Biochemist: A tryptophan with a tyrosine beside it marks this site on lysozyme, the target of our antibody Fv.

The target: MKLSQRGKETLGVTDAVDISPYITTETAQNQFDALTSLATDIGIDAFRKSTLLKKHNLRCFSCVVAHFIVWGEKTGDKAKRNAEKEVYWYGY

The starting antibody: VH: EVQLVESGGGLVQPGRSLRLSCTASGFTFRRYRMSWVRQAPGKGLEWVAEIRNEGNLYHTEYAESVKGRFTISRDDSKSIVYLQMNSLRTEDTALYYCTRVQLITFDDSHKTSDIMDVWGKGTTVTVSS VL: DIQMTQSPSSVSASVGDRVTITCRASQSGEQGLNWYQQKPGKAPKLLIYAEDSLQSGVPSRFSGSGSGTDFTLTISSLQPEDFASYFCQQRGELTTTFGGGTKVEME

Co-folded model of the target and the binder:
Amino acid sequence: MKLSQRGKETLGVTDAVDISPYITTETAQNQFDALTSLATDIGIDAFRKSTLLKKHNLRCFSCVVAHFIVWGEKTGDKAKRNAEKEVYWYGY
Amino acid sequence: EVQLVESGGGLVQPGRSLRLSCTASGFTFRRYRMSWVRQAPGKGLEWVAEIRNEGNLYHTEYAESVKGRFTISRDDSKSIVYLQMNSLRTEDTALYYCTRVQLITFDDSHKTSDIMDVWGKGTTVTVSS
Amino acid sequence: DIQMTQSPSSVSASVGDRVTITCRASQSGEQGLNWYQQKPGKAPKLLIYAEDSLQSGVPSRFSGSGSGTDFTLTISSLQPEDFASYFCQQRGELTTTFGGGTKVEME
């Protein structure tokens, strides 16, 4: 699975990192795009160690929404994390 | 007006099957998770099953007491959620509610809450010999 | 799965009494705990969400508190319309659990 064109445009992602090796559950395209956007911003090492990824792989998708908010606090880019959260939960 | 209307309940013998339906109106159905909650006569509430929204691949989860016997599904084009109940037991006798599940977030907190903010009136399932 | 122990199972009370209902979870949930009210013959109604947030239209005599595994619903001055059953609800990672309920009835 790869970052979609719609994900690139909606979330403003360039030079996306490849998160596919770390995804272990069935994942919607909208979810993958949101996760890729976060991983590209915080870096693949931080992403793969994140509680957010662990919860996604356990299919606790509402948990993932909570952790986008946590990352908004950590990085200070609350607007970007909110956009990712909305795409992750509702799709396009 | 937001509404949920359940149907399909009835009297059935143990081991038989029944399909419940819940018709939704007044909201953007595909964006919400839906759930079934049952209440045996004179007893408390028991969560039965959940089906997730479109953005979450329509994933399903079940209470252990019904896993393998019940199947929740939805048709977003008709705004209907279903509960297929197979191998029914007397313990499945209950009033079955359809519920809308909404995720609540807080802007300055990582706290969230899944609320069941809309309930139908329920449909009665009686399983007896 | 999270086990919810709700107490008491019933309470006899009079109008004006302070009523306290507790829920204890076997482990911390992933989300805030909610409270529902159910009157006889009616569907449950959301009362409080995320421990202490009142749902729209709920009187201020209802309050919620707690965190982690111990949670409380309080009715500061019981009114005639408050005789009902009350249920807590908690969510784990994948599943939802209700407490066993508390019936508040007229003394």
């Amino acid at each position: 699975m790869k970052l979609s064109q719609r994900g690139k445009e909606t979330l403003g992602v360039t030079d996306a990192v490849d998160i596919s090796p770390y995804i272990t559950t069935e994942t919607a395209q909208n979810q993958f795009d949101a996760l890729t956007s976060l991983a590209t911003d915080i870096g693949i090492d931080a992403f793969r160690k994140s509680t957010l990824l662990k919860k996604h792989n356990l299919r606790c998708f509402s948990c993932v929404v909570a952790h986008f908010i946590v990352w908004g606090e950590k990085t200070g880019d609350k607007a970007k994390r909110n956009a990712e959260k909305e795409v992750y939960w509702y799709g396009y | 007006e937001v509404q949920l209307v359940e149907s399909g309940g009835g009297l059935v013998q143990p081991g038989r099957s029944l399909r419940l339906s819940c018709t939704a109106s007044g909201f953007t159905f595909r964006r919400y998770r839906m759930s079934w909650v049952r209440q045996a006569p004179g007893k408390g509430l028991e969560w039965v099953a959940e089906i997730r929204n479109e953005g979450n691949l329509y994933h399903t989860e079940y209470a252990e007491s019904v896993k393998g016997r019940f199947t929740i599904s939805r048709d977003d084009s008709k705004s209907i959620v279903y509960l297929q109940m197979n191998s029914l037991r007397t313990e499945d006798t209950a009033l079955y509610y359809c519920t809308r599940v909404q995720l609540i977030t807080f802007d300055d907190s990582h706290k969230t809450s899944d609320i069941m903010d809309v309930w139908g009136k329920g449909t009665t399932v009686t399983v007896s010999s | 799965d999270i086990q919810m122990t709700q107490s008491p199972s019933s309470v006899s009370a009079s109008v004006g009494d302070r009523v306290t209902i507790t829920c204890r979870a076997s482990q911390s949930g992933e989300q805030g705990l909610n409270w529902y009210q159910q009157k006889p013959g009616k569907a449950p109604k959301l009362l409080i969400y995320a421990e202490d947030s009142l749902q729209s239209g709920v009187p201020s005599r209802f309050s919620g508190s707690g965190s982690g595994t111990d949670f409380t619903l309080t009715i500061s001055s019981l009114q005639p319309e408050d005789f009902a059953s009350y249920f807590c609800q908690q969510r784990g990672e994948l599943t939802t659990t209700f407490g066993g309920g508390t019936k508040v009835e007229m003394e």

Structural biologist: That is Trp89, which the heavy chain meets along with Tyr90 and Phe61. Every structure and outcome here is predicted, not measured. Antibody residues carry H: or L: for heavy or light chain, target residues have no prefix, and numbering is sequential along each chain.

Biochemist: Would H:H110M make the binder better?

Structural biologist: Probably not; it looks far worse. In CDR-H3, methionine keeps the histidine's contact with Val70 and adds His67, while H:Asp108 gains a salt bridge to Lys78. These gains leave the drop unexplained.

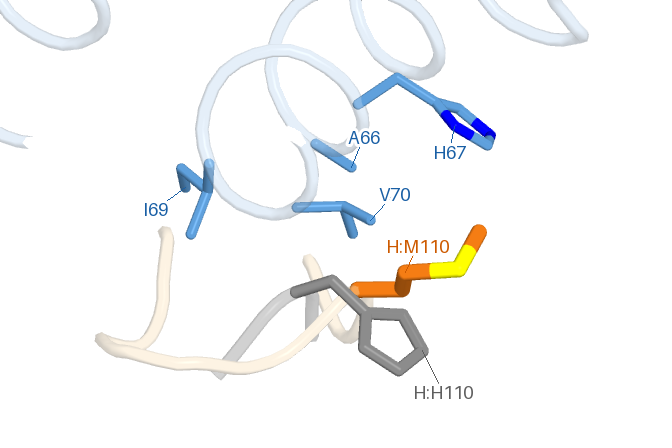
H:H110M near His67 and Val70, with the old side chain gray, the new one orange and target residues blue. Throughout, dashed lines are the polar contacts of just the one model drawn; the text goes by what most predictions agree on, which may be fewer bonds.

Biochemist: Are H:R31V, H:R33W and L:E30F together likely to harm binding?

Structural biologist: Yes, likely very harmful. Originally H:Arg31 rests on Tyr90, H:Arg33 on Trp89, and L:Glu30 pairs with Lys55. The variant cannot be placed reliably, so no single swap takes the blame.

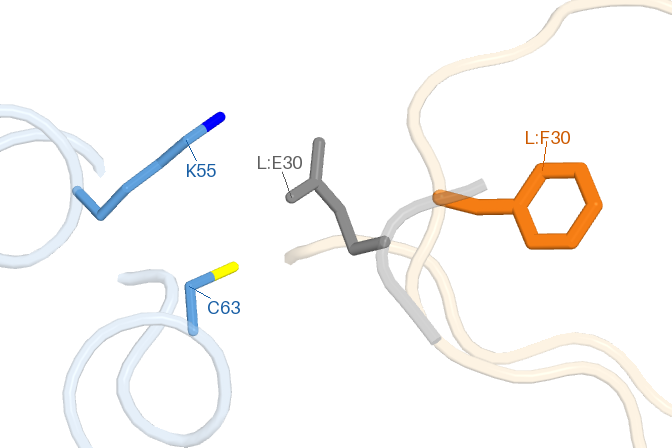
L:E30F with Lys55 and Cys63.

Biochemist: Any binding penalty from H:R31E, H:L103I and L:E93R?

Structural biologist: Yes, a large predicted one. The old residues meet Tyr90, the Ser62–Val65–Trp89 patch and Lys55, respectively; the new arrangement is uncertain. Putting arginine where glutamate pairs with a lysine could cause repulsion, though this step doesn't isolate that.

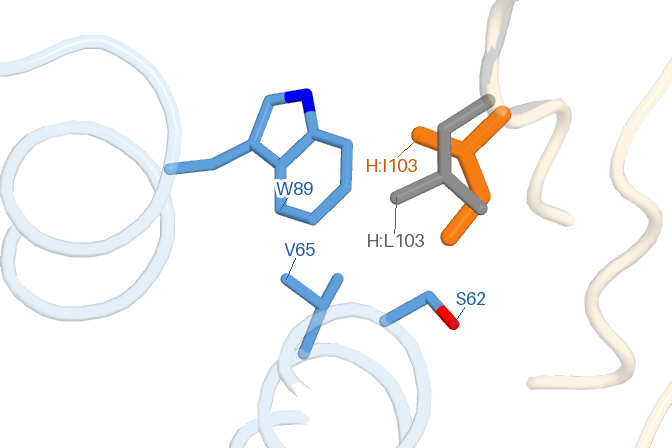
H:L103I, overlaid on the earlier pose, with Ser62, Val65 and Trp89.

Biochemist: Would H:T105V improve things?

Structural biologist: Probably not; it looks worse. Replacing a hydroxyl with a methyl moves the contact from Ile69 to Val65, which suggests threonine seats this part of CDR-H3 better.

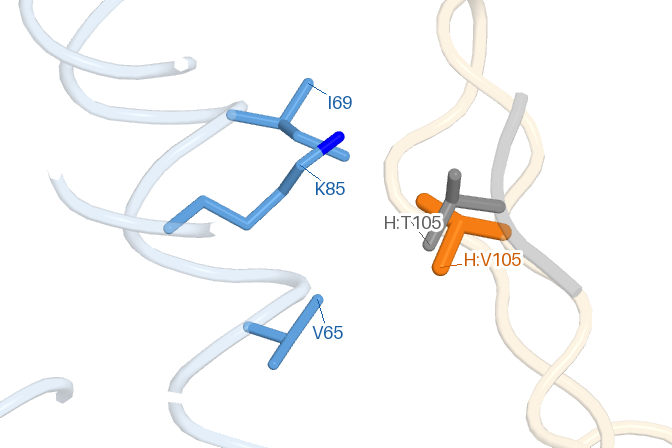
H:T105V among Val65, Ile69 and Lys85.

Biochemist: Is H:Q102G likely to hurt binding?

Structural biologist: Yes, likely harmful. Neither residue holds a steady contact with the target, but H:Arg52 loses its packing against Phe61. Glycine's flexibility may unsettle the neighbouring loops.

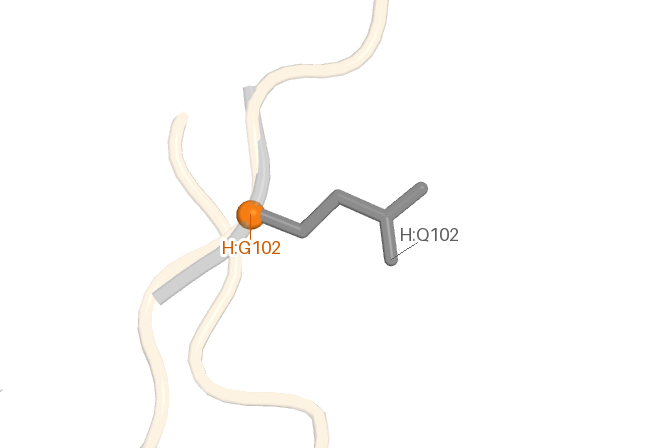
H:Q102G, with no target residue near enough to draw.

Biochemist: Any penalty from H:R31V, H:L57V and L:L94T?

Structural biologist: Yes, a heavy one is predicted. H:Arg31 lies against Tyr90, H:Leu57 along Glu26, Thr27 and Ala28, and L:Leu94 against Arg59. The shorter replacements may fail to reach, but no dependable pose emerges to confirm it.

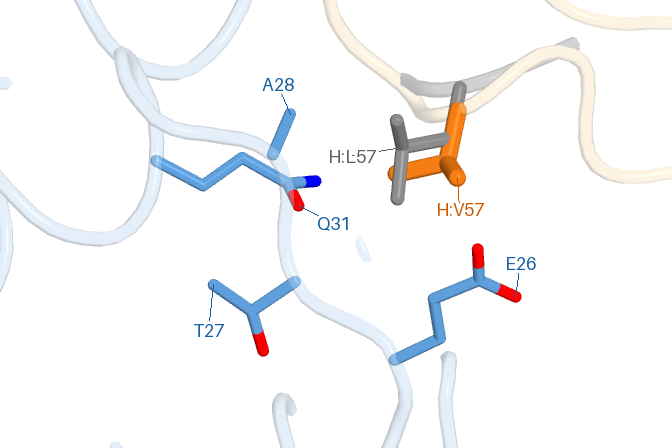
H:L57V beside Glu26, Thr27 and Ala28.

Biochemist: Would H:N56Q make the binder better?

Structural biologist: Probably, yes, and it becomes the current lead. Both amides, in CDR-H2, nestle against Phe61 and Trp89 and hydrogen-bond to the Trp89 backbone. Elsewhere H:Leu103 loses Ser62. The contacts don't explain the gain; perhaps the extra methylene allows the same bond with less strain.

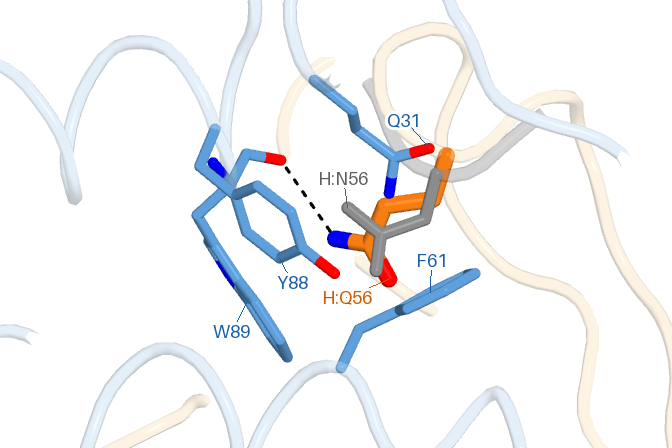
H:N56Q with Phe61, Tyr88 and Trp89.

Biochemist: Are H:R31V, H:L57K and H:H59D likely to be harmful?

Structural biologist: Yes, likely severely. Valine retains Tyr90. Lysine forms a salt bridge with Glu26 but loses Thr27, and aspartate bridges to Arg59 while staying against Phe61. The new charge pairs may not repay the cost of shedding water, though the swaps can't be judged separately.

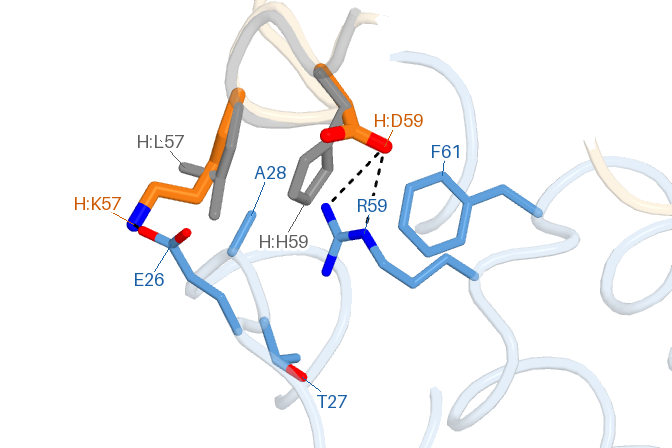
H:L57K and H:H59D with Glu26, Thr27, Arg59 and Phe61.

Biochemist: Any binding penalty from H:R33W, L:E30R and L:R91N?

Structural biologist: Yes, a predicted penalty. H:Trp33 still meets Trp89, and light-chain position 91 has no lasting contact either way. L:Arg30 touches Cys60 and Cys63 but forfeits the Lys55 salt bridge, a plausible cost even though H:Asp114 gains a hydrogen bond to Ser62.

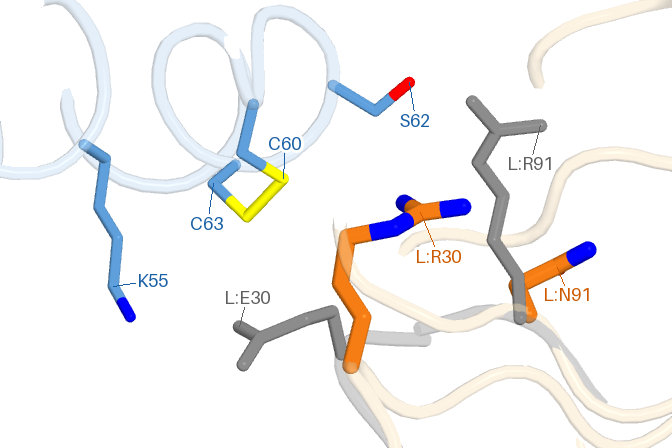
L:E30R and L:R91N with Lys55, Cys60 and Cys63.

Biochemist: Would H:L103V, H:S109K and L:Q31V help?

Structural biologist: Probably not; the design looks unchanged, so the current lead stays. H:Val103 keeps Trp89 but loses Val65, H:Lys109 remains peripheral, and L:Val31 gives up glutamine's hydrogen bond to Ser62. H:His110 also loses Ala66. Neighbours may compensate: H:Asp114 bonds to Ser62, H:Thr112 picks up Val65, and H:Thr105 reaches Lys85.

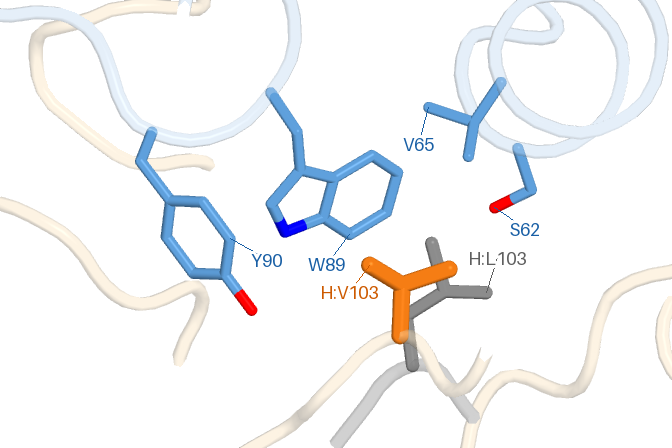
H:L103V with Ser62, Val65 and Trp89.

Biochemist: Is H:H110E likely to harm binding?

Structural biologist: Yes, likely harmful. The histidine ring lies on Ala66 and Val70, whereas glutamate only grazes them. A carboxylate probably suits this nonpolar helix surface poorly.

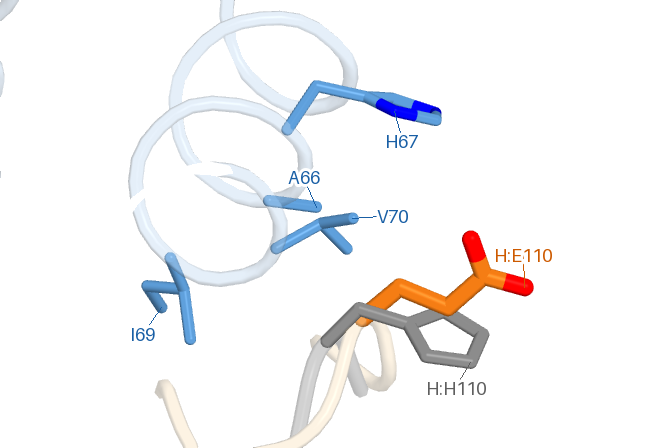
H:H110E beside Ala66, His67 and Val70.

Biochemist: Any penalty from H:N53L, H:G55A and L:E30D?

Structural biologist: None; it's a predicted bonus, and all three join the current lead. H:Leu53 trades a hydrogen bond to the Trp89 backbone for packing against Trp89 and Tyr90. H:Ala55 keeps its backbone bond to Asn30 and adds Tyr90. L:Asp30 preserves the Lys55 salt bridge, and H:Leu103 regains Ser62. Nonpolar cover for the aromatic pair is a plausible reason, but the credit belongs to the set.

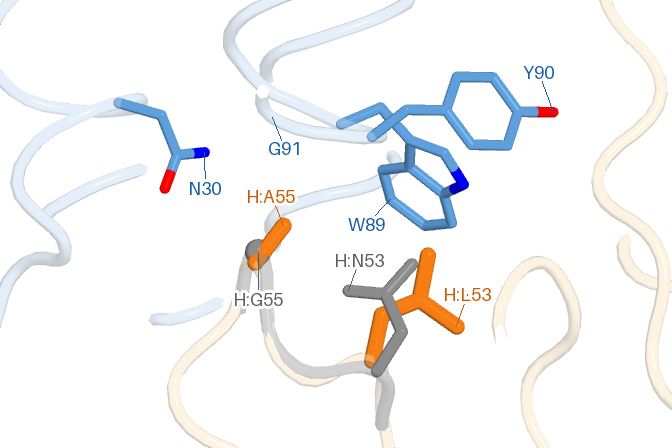
H:G55A and H:N53L with Asn30, Trp89 and Tyr90.

Biochemist: Would H:F106I, H:D107Y and H:T112V make it better?

Structural biologist: Probably not; it looks unchanged, and they aren't kept. Isoleucine loses a faint touch on Ile69. Tyrosine settles onto Ile69, which aspartate only brushes, and hydrogen-bonds to Lys85. Valine holds Ala66 and adds Ser62, while H:His110 gains Ile69 and Glu73. The broader contact brings no evident benefit.

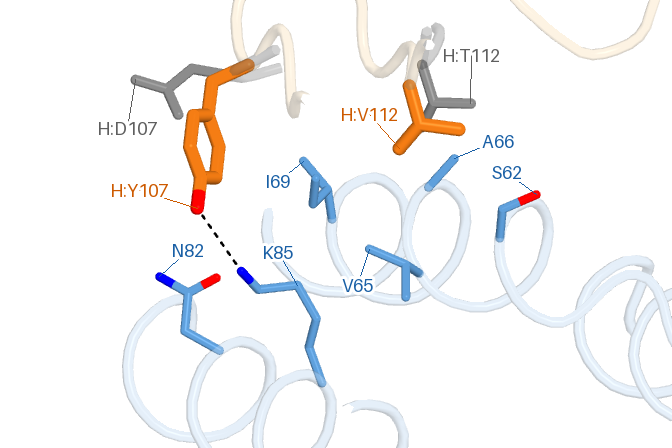
H:T112V and H:D107Y with Ser62, Ala66, Ile69 and Lys85.

Biochemist: Is L:E93W likely to be harmful?

Structural biologist: Yes, likely very harmful. This CDR-L3 glutamate pairs with Lys55 and sits against Cys60; with tryptophan, no trustworthy pose is found. Lost charge, added bulk or both could be responsible.

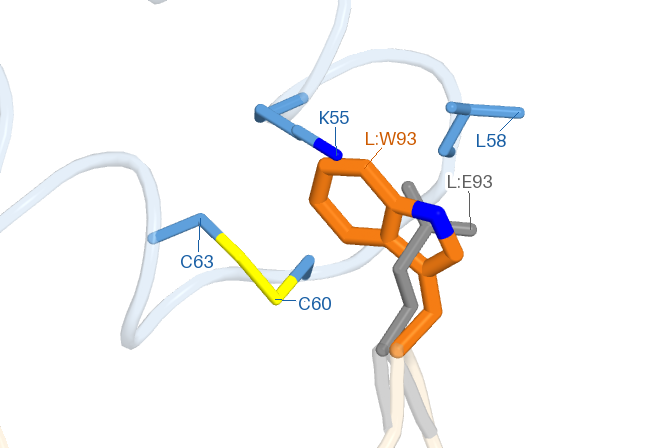
L:E93W, overlaid on the earlier pose, with Lys55 and Cys60.

Biochemist: Any binding penalty from H:R52M?

Structural biologist: None predicted, and no bonus either, so arginine stays. Methionine drops the hydrogen bond to the Arg59 backbone, keeps Phe61 and reaches Trp89. Meanwhile H:Leu53 loses Trp89 and H:Gln56 bonds to the Tyr88 backbone. The exchanges seem to cancel.

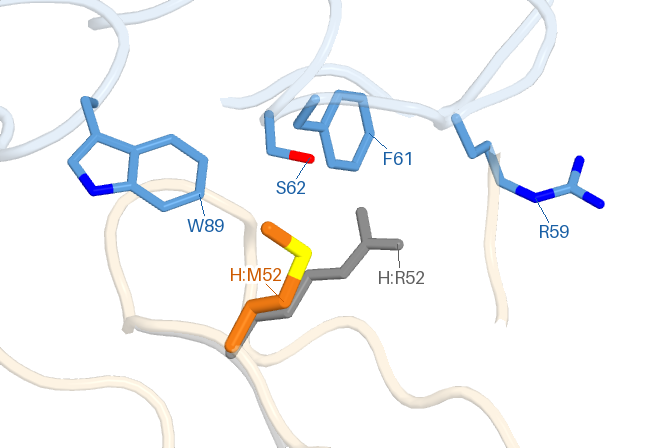
H:R52M with Arg59, Phe61 and Trp89.

Biochemist: Which design comes out best?

Structural biologist: The one carrying H:N53L, H:G55A, H:N56Q and L:E30D. It is predicted to be far better than the start, with a confidently modelled interface.

Its sequence: VH: EVQLVESGGGLVQPGRSLRLSCTASGFTFRRYRMSWVRQAPGKGLEWVAEIRLEAQLYHTEYAESVKGRFTISRDDSKSIVYLQMNSLRTEDTALYYCTRVQLITFDDSHKTSDIMDVWGKGTTVTVSS VL: DIQMTQSPSSVSASVGDRVTITCRASQSGDQGLNWYQQKPGKAPKLLIYAEDSLQSGVPSRFSGSGSGTDFTLTISSLQPEDFASYFCQQRGELTTTFGGGTKVEME

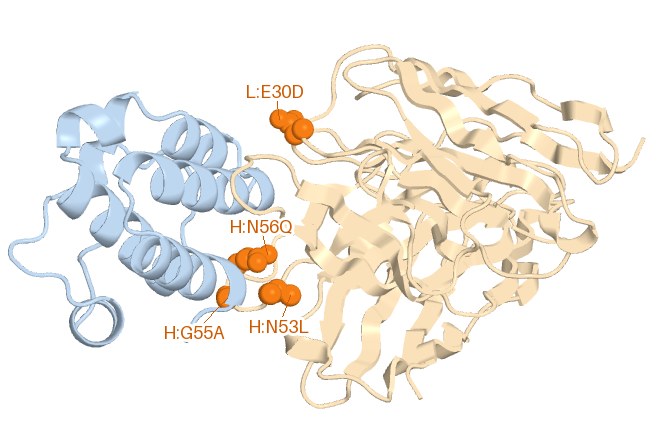
The final complex, with the target pale blue, the binder pale orange and changed side chains as orange spheres.

Biochemist: So what does this target want from a binder?

Structural biologist: The predictions favor a CDR-H2 fitted around Phe61, Trp89 and Tyr90, with H:Gln56 bonding to the target backbone and nonpolar H:Leu53 and H:Ala55 alongside, though those two are only tested within a group. Either arginine or methionine serves at heavy-chain position 52. Facing Lys55, they favor acids, L:Asp30 and L:Glu93. Along the helix from Ala66 to Val70, they prefer H:Thr105 to valine and H:His110 to methionine or glutamate.

They argue against glycine in place of H:Gln102 and against bulky or positive replacements for the light-chain acids. H:Arg31, H:Arg33, H:Leu57 and L:Leu94 look worth keeping, although that evidence comes only from combined swaps. Avoid adding contacts or salt bridges for their own sake, since several variants gain them with no predicted improvement.